User: The target is a DUF3303 domain-containing protein from the Terrabacteria group, and the binder is an 89-residue minibinder.
Target sequence: MLLISLANVRTGTDRERIARRVHWSYPPGLKLIAEYWLQTDNPRLISIVEADDIASVMAATSAWDDVFSFNVVPACTAEQGLEIAKKMLS
Starting binder sequence: SERARIVAEFLRRRGRSEELIREAGRAVERMSDNNFNILANFMRLAELDPEVARDVELFLEFFARYGYLPYDPANAEEDRRLWEELRRQ

Co-folded model of the target and the binder:
Amino acid sequence: MLLISLANVRTGTDRERIARRVHWSYPPGLKLIAEYWLQTDNPRLISIVEADDIASVMAATSAWDDVFSFNVVPACTAEQGLEIAKKMLS
Amino acid sequence: SERARIVAEFLRRRGRSEELIREAGRAVERMSDNNFNILANFMRLAELDPEVARDVELFLEFFARYGYLPYDPANAEEDRRLWEELRRQ
């Protein structure tokens, strides 16, 4: 399942977030497609992942509960969406 | 509570026992806001996707039974094994 995670910073957590990210790896049930660090706080970080199940997603977000709040949404690629749309219009 | 009510409605619709419903309800009260919000989003998707519904149901059974997430780093190998066993059923 393709997901996009939007991570919003919690107040006063900059140093902790950076230090923790240096030593953290995505758990086995998540395949990282892309991760972007933004020049703003809310959201500060966008992650694009393939997830095996909800447990894999929660394992990743639980490591960060004290320093981020998350909005995790399902997504499809533009290619997938256009395929559906073209079928609807034919 | 609202969390327990939402989870009970989902599990009751899935035909699960009142014992599991009570245990899951107690378990989700201990969840972080982040994790419950993720669970709620997946429960909404479950209305449209049977694979998501099964995934959520199995997760709630695990969490009610063990009181922690399947991929806890402190217990990762055993938790992963138990989770994968549950999923195969």
Where does the binder sit?

Reply: It covers a target helix running from I54 to S62, the neighbouring strands (M1, L3, F68 to F70, V72, P74) and two acidic loop residues, D53 and D65. Binder helix 3 lies at the centre: N34 and N35 make polar contacts, while I38, F42 and L45 are greasy. Helix 4 adds D55 and F59, and a loop adds Y71. Nothing here was tested at the bench: the structures and every effect on binding are model predictions.

User: Start with N34 on helix 3. After the N34F swap, is the predicted binding to the target going down?

Reply: Yes, it is predicted to go down, and by a lot, so the incumbent keeps N34. That asparagine hydrogen-bonds to target D65 and to the backbone of F68 and F70, and packs against S69 and F70. The model finds no reliable placement for F34. A likely reason is that phenylalanine's side chain cannot replace those hydrogen bonds.

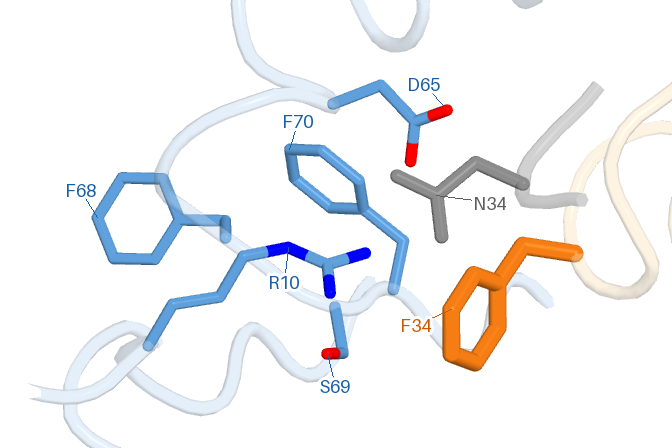
Close-up of N34F, with the old side chain gray, the new one orange and target residues R10, D65, F68, S69 and F70 blue. The close-ups each come from a single predicted structure, whose polar contacts are dashed; some don't hold up in repeat predictions, and the text doesn't count them.

User: Now the loop residue Y71. Does the Y71W swap tend to improve or spoil predicted binding?

Reply: It seems to do neither in the predictions, and Y71 stays. Y71 packs on target A55 and S56. W71 keeps both, reaches A59 and hydrogen-bonds to the backbone of A55. Perhaps one large aromatic simply stands in for another here; the added contacts bring no predicted gain.

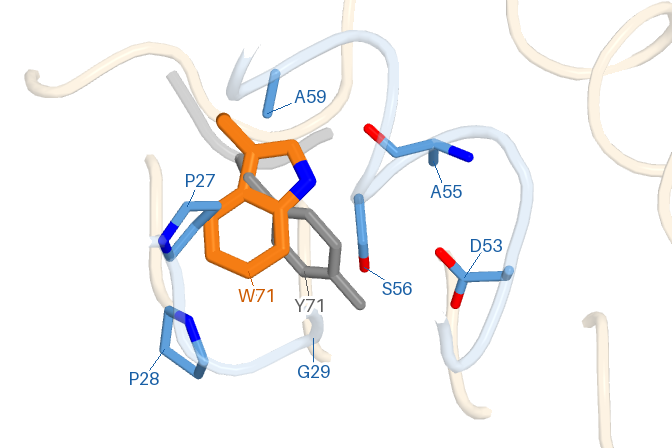
Close-up of Y71W beside target residues D53, A55, S56 and A59, with P27, P28 and G29 nearby.

User: On helix 4, is the interaction likely to be reinforced by F59Q?

Reply: No, the model expects it to be undermined, so F59 stays in the incumbent. F59 packs on I54, A55 and M58 of the target helix, a greasy patch. Q59 has no dependable modelled position. Glutamine's polar side chain probably suits that patch poorly.

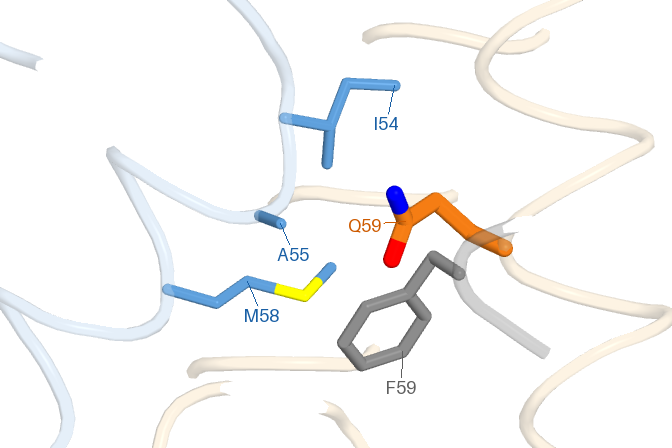
Close-up of F59Q at target residues I54, A55 and M58.

User: Back at N34, what about tyrosine, which has a hydroxyl? Is predicted binding going down after N34Y?

Reply: Yes, it drops far below the incumbent in the predictions, and N34 is kept. The asparagine's links to target D65, F68 and F70 are again at stake, and the model cannot place Y34 with confidence. A polar group alone does not seem enough; tyrosine's bulk may be the difficulty.

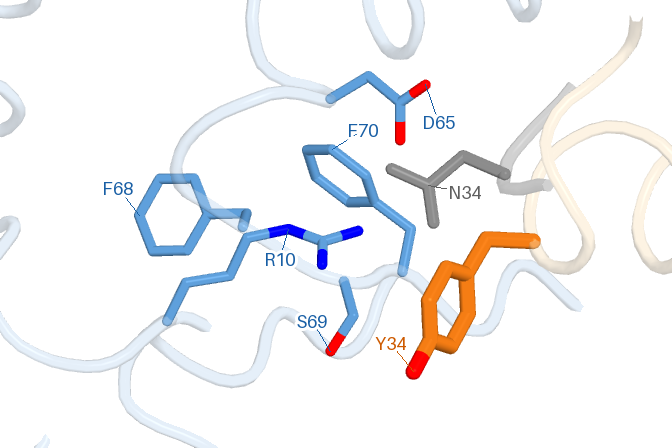
Close-up of N34Y near target residues R10, D65, F68, S69 and F70.

User: Does Y71I, which removes the aromatic ring from that loop, tend to improve or spoil binding?

Reply: Neither, by prediction: it ranks level, and the incumbent is unchanged. I71 gives up Y71's packing on target A55 and S56 and touches A59 instead. Binder W83 also stops packing on D53. Since both tryptophan and isoleucine come out level, Y71's ring is probably not essential.

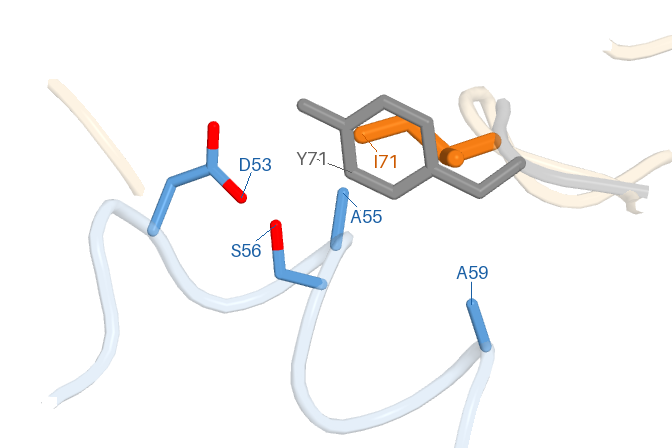
Close-up of Y71I with target residues D53, A55, S56 and A59.

User: I38 is in the middle of helix 3. Is the interaction likely to be reinforced by I38Y?

Reply: No, it is predicted to be badly undermined, and I38 stays. I38 packs on target I54, V57, M58, T61 and V72, so it is surrounded by mostly greasy side chains. Y38 gets no trustworthy pose. Tyrosine is larger and more polar, which probably makes it a poor fit for this crowded spot.

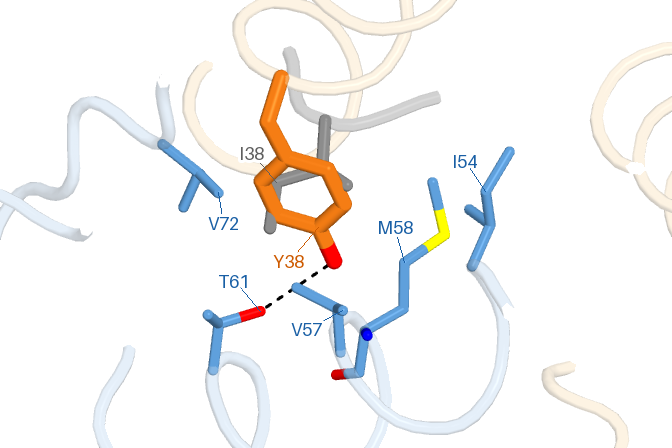
Close-up of I38Y among target residues I54, V57, M58, T61 and V72.

User: A74 is in a loop. After A74E, is predicted binding going down?

Reply: No, it is predicted to stay level, and A74 remains. Neither the alanine nor the glutamate has a lasting contact with the target. The new negative charge apparently sits too far from the interface to matter.

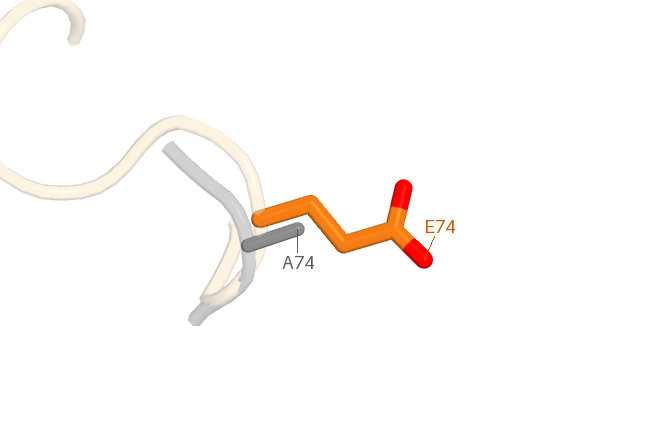
Close-up of A74E, where no target residue is close enough to be drawn.

User: And V56I on helix 4: does it tend to improve or spoil binding?

Reply: Neither, according to the model, so V56 stays. V56 only grazes target I54, and I56 makes no steady contact at all. The two side chains are both greasy and close in size, so little changes at this fringe position.

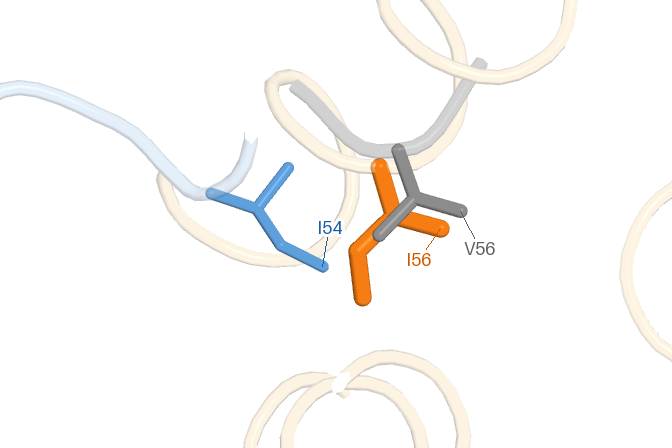
Close-up of V56I near target residue I54.

User: N41 is on helix 3, facing a target strand. Is the interaction likely to be reinforced by N41V?

Reply: Yes, it is predicted to be reinforced, and V41 joins the incumbent. N41 hydrogen-bonds to the backbone of target V72. V41 gives that up and packs on P74, while binder F42 gains packing on V57 and I38 loses I54. Greasy contact with the proline probably repays the lost hydrogen bond.

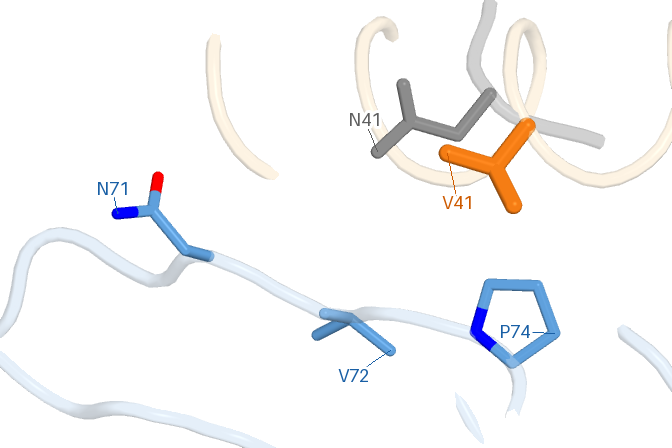
Close-up of N41V beside target residues N71, V72 and P74.

User: With V41 in place, take N35 on helix 3. After N35Q, is predicted binding going down?

Reply: No, it is predicted to go up instead, so Q35 is carried forward with V41. N35 packs on target M58 and hydrogen-bonds to T61 and S62; Q35 keeps M58 and S62 but drops T61. Elsewhere, N34 now packs on D65, Y71 hydrogen-bonds to D53, and M31 loses M58. Those neighbouring gains may help, but the contacts do not settle the reason.

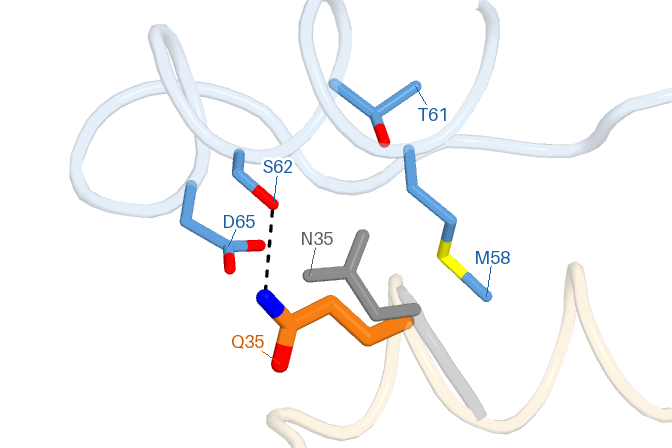
Close-up of N35Q with target residues M58, T61, S62 and D65.

User: Would the same lengthening work next door? Does N34Q tend to improve or spoil binding?

Reply: It tends to spoil it in the predictions, and N34 stays. Q34 still hydrogen-bonds to target D65 and to the backbone of F68 and F70, and still packs on S69 and F70. It loses the packing on D65, and binder I38 loses V57. With the same amide group kept, the extra length is the likely problem.

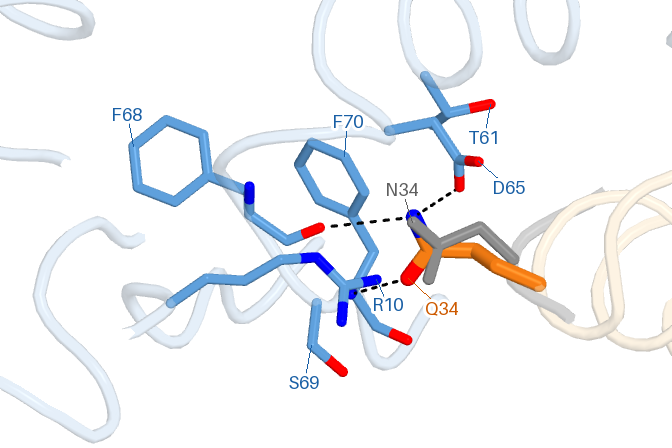
Close-up of N34Q near target residues R10, T61, D65, F68, S69 and F70.

User: R80 is on helix 5. Is the interaction likely to be reinforced by R80K?

Reply: No, it is likely left as is, by prediction, and R80 stays. R80 makes only a passing contact with target P28, and K80 makes none that lasts. Y71 also loses its hydrogen bond to D53, yet the ranking holds. Both side chains are positively charged, and neither does much here.

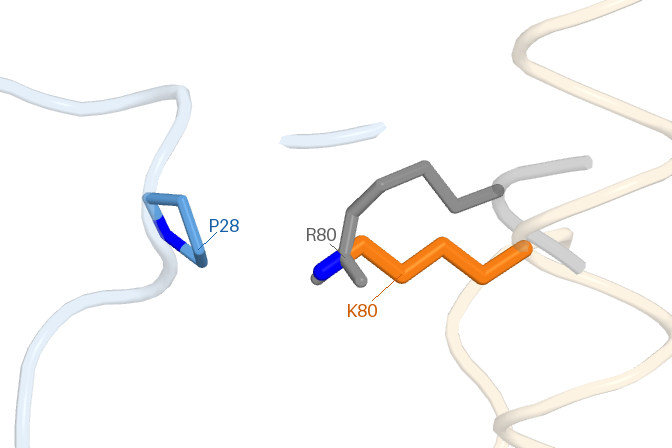
Close-up of R80K near target residue P28.

User: Y71 again, now against the incumbent with V41 and Q35. After Y71K, is predicted binding going down?

Reply: No, it is predicted to go up, and K71 enters the incumbent. Y71 hydrogen-bonds to target D53 and packs on A55 and S56. K71 forms a salt bridge with D53, keeps packing on A55 and hydrogen-bonds to S56. Some contacts from D55, L69 and W83 disappear. Lysine's positive charge opposite an aspartate probably outweighs them.

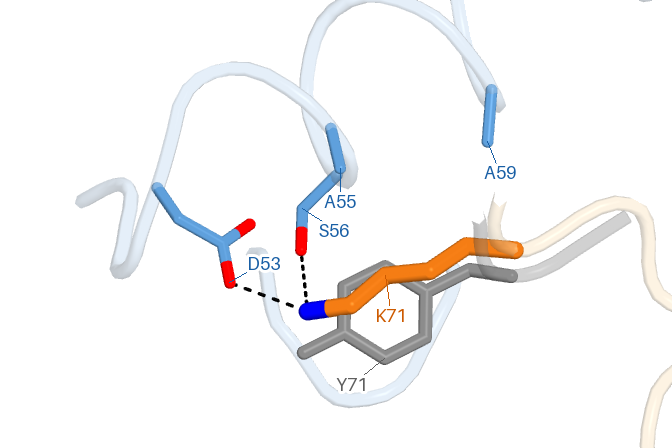
Close-up of Y71K at target residues D53, A55, S56 and A59.

User: F42 is on helix 3. Does F42I tend to improve or spoil binding?

Reply: It tends to spoil it, the model predicts, so F42 stays. F42 packs on target M1, L3, I54 and V57, whereas I42 reaches only M1 and I54. I38 and V52 each lose a contact too, though D55, L69 and W83 each gain one. Isoleucine is greasy but smaller, and probably fills this area less well.

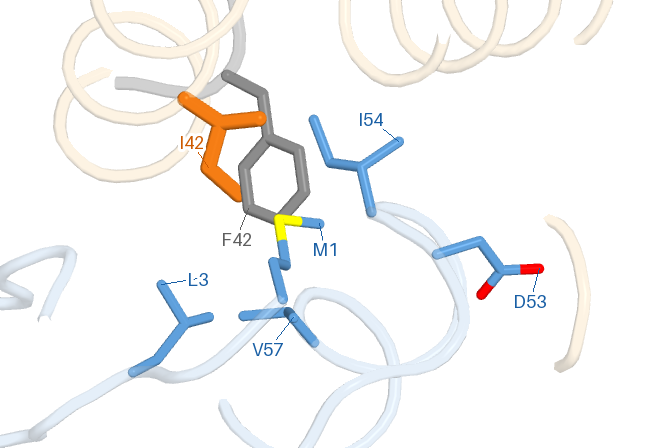
Close-up of F42I among target residues M1, L3, D53, I54 and V57.

User: F59 could also become a greasy residue. Is the interaction likely to be reinforced by F59L?

Reply: No, it is predicted to be undermined, and F59 remains. L59 still packs on target I54, A55 and M58, but nearby D55 loses its contacts with D53 and I54, while W83 gains A55. Leucine keeps the greasy character without the ring, so the aromatic's size or shape may matter.

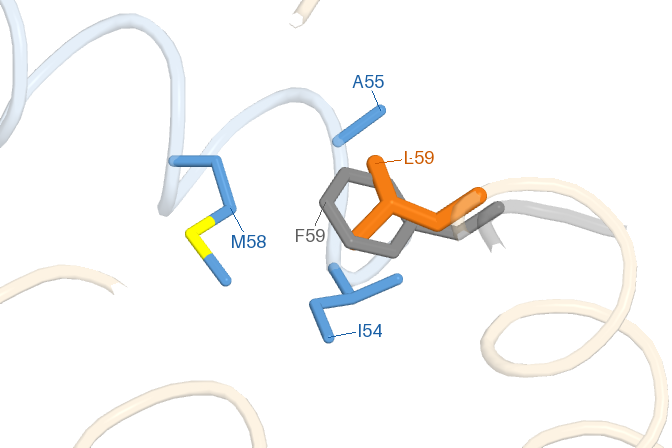
Close-up of F59L against target residues I54, A55 and M58.

User: Does the changed incumbent make room for tyrosine at 34? After N34Y, is predicted binding going down?

Reply: Yes, again by a large margin, so N34 stays. This time Y34 has a modelled position: it keeps its hydrogen bond to target D65 and its packing on D65, S69 and F70, and gains a hydrogen bond to the backbone of T61. It loses those to the backbone of F68 and F70, and Q35 loses M58. The bulkier side chain probably disturbs a spot that suits asparagine.

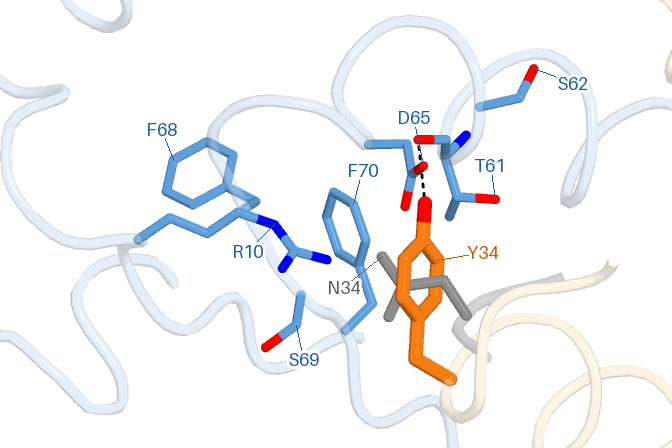
Close-up of N34Y with target residues R10, T61, S62, D65, F68, S69 and F70.

User: D55 on helix 4 sits near target D53, and both are negative. Does D55N tend to improve or spoil binding?

Reply: It tends to spoil it, by prediction, and D55 is kept. N55 removes the like charge near D53 while still packing on D53 and hydrogen-bonding to the backbone of I54. On charge alone one might expect a gain, so the listed contacts do not explain this result.

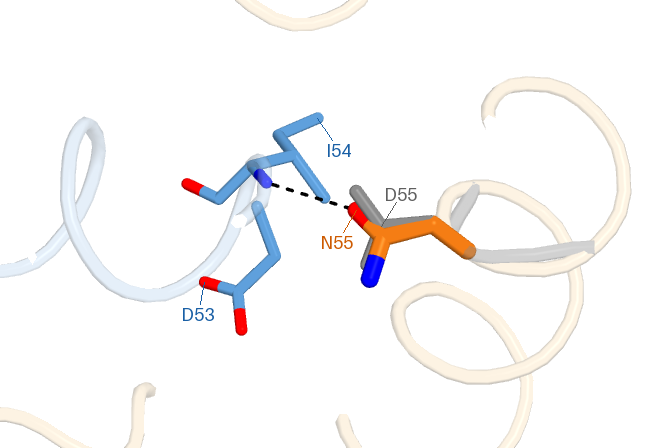
Close-up of D55N beside target residues D53 and I54.

User: Which design is the overall best, then?

Reply: The incumbent carrying N41V, N35Q and Y71K, which is predicted to bind far better than the start.
Final binder sequence: SERARIVAEFLRRRGRSEELIREAGRAVERMSDNQFNILAVFMRLAELDPEVARDVELFLEFFARYGYLPKDPANAEEDRRLWEELRRQ

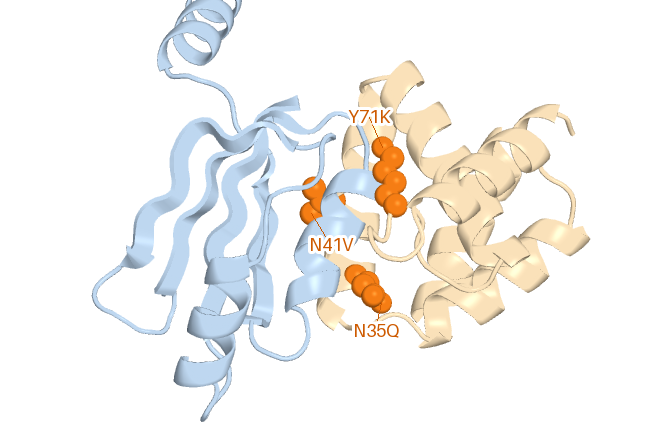
The whole final complex, with the target pale blue, the binder pale orange and the side chains changed from the start shown as orange spheres.

User: So what does this target want from a binder?

Reply: The predictions favor a greasy core on helix 3. Keep isoleucine at 38, where tyrosine fares badly, and phenylalanine at 42, where isoleucine falls short. Valine at 41 suits P74 better than asparagine does. On helix 4, keep phenylalanine at 59: neither polar glutamine nor greasy leucine replaces it.

Around that core, polar fit matters. Position 34 favors compact asparagine facing D65 and the F68 and F70 backbone; phenylalanine, tyrosine and even glutamine all lose out. Position 35 favors glutamine over asparagine, for reasons less clear. At 71, lysine pairs with D53, while tryptophan and isoleucine only matched tyrosine in the earlier background. Keep aspartate at 55 despite its like-charged neighbour.

Avoid bulk at 34 and 38, and avoid trimming the aromatics at 42 and 59. Expect little from the swaps tried at 56, 74 and 80, which barely meet the target. A contact count is not a verdict either: some swaps keep most contacts and are still predicted to bind worse.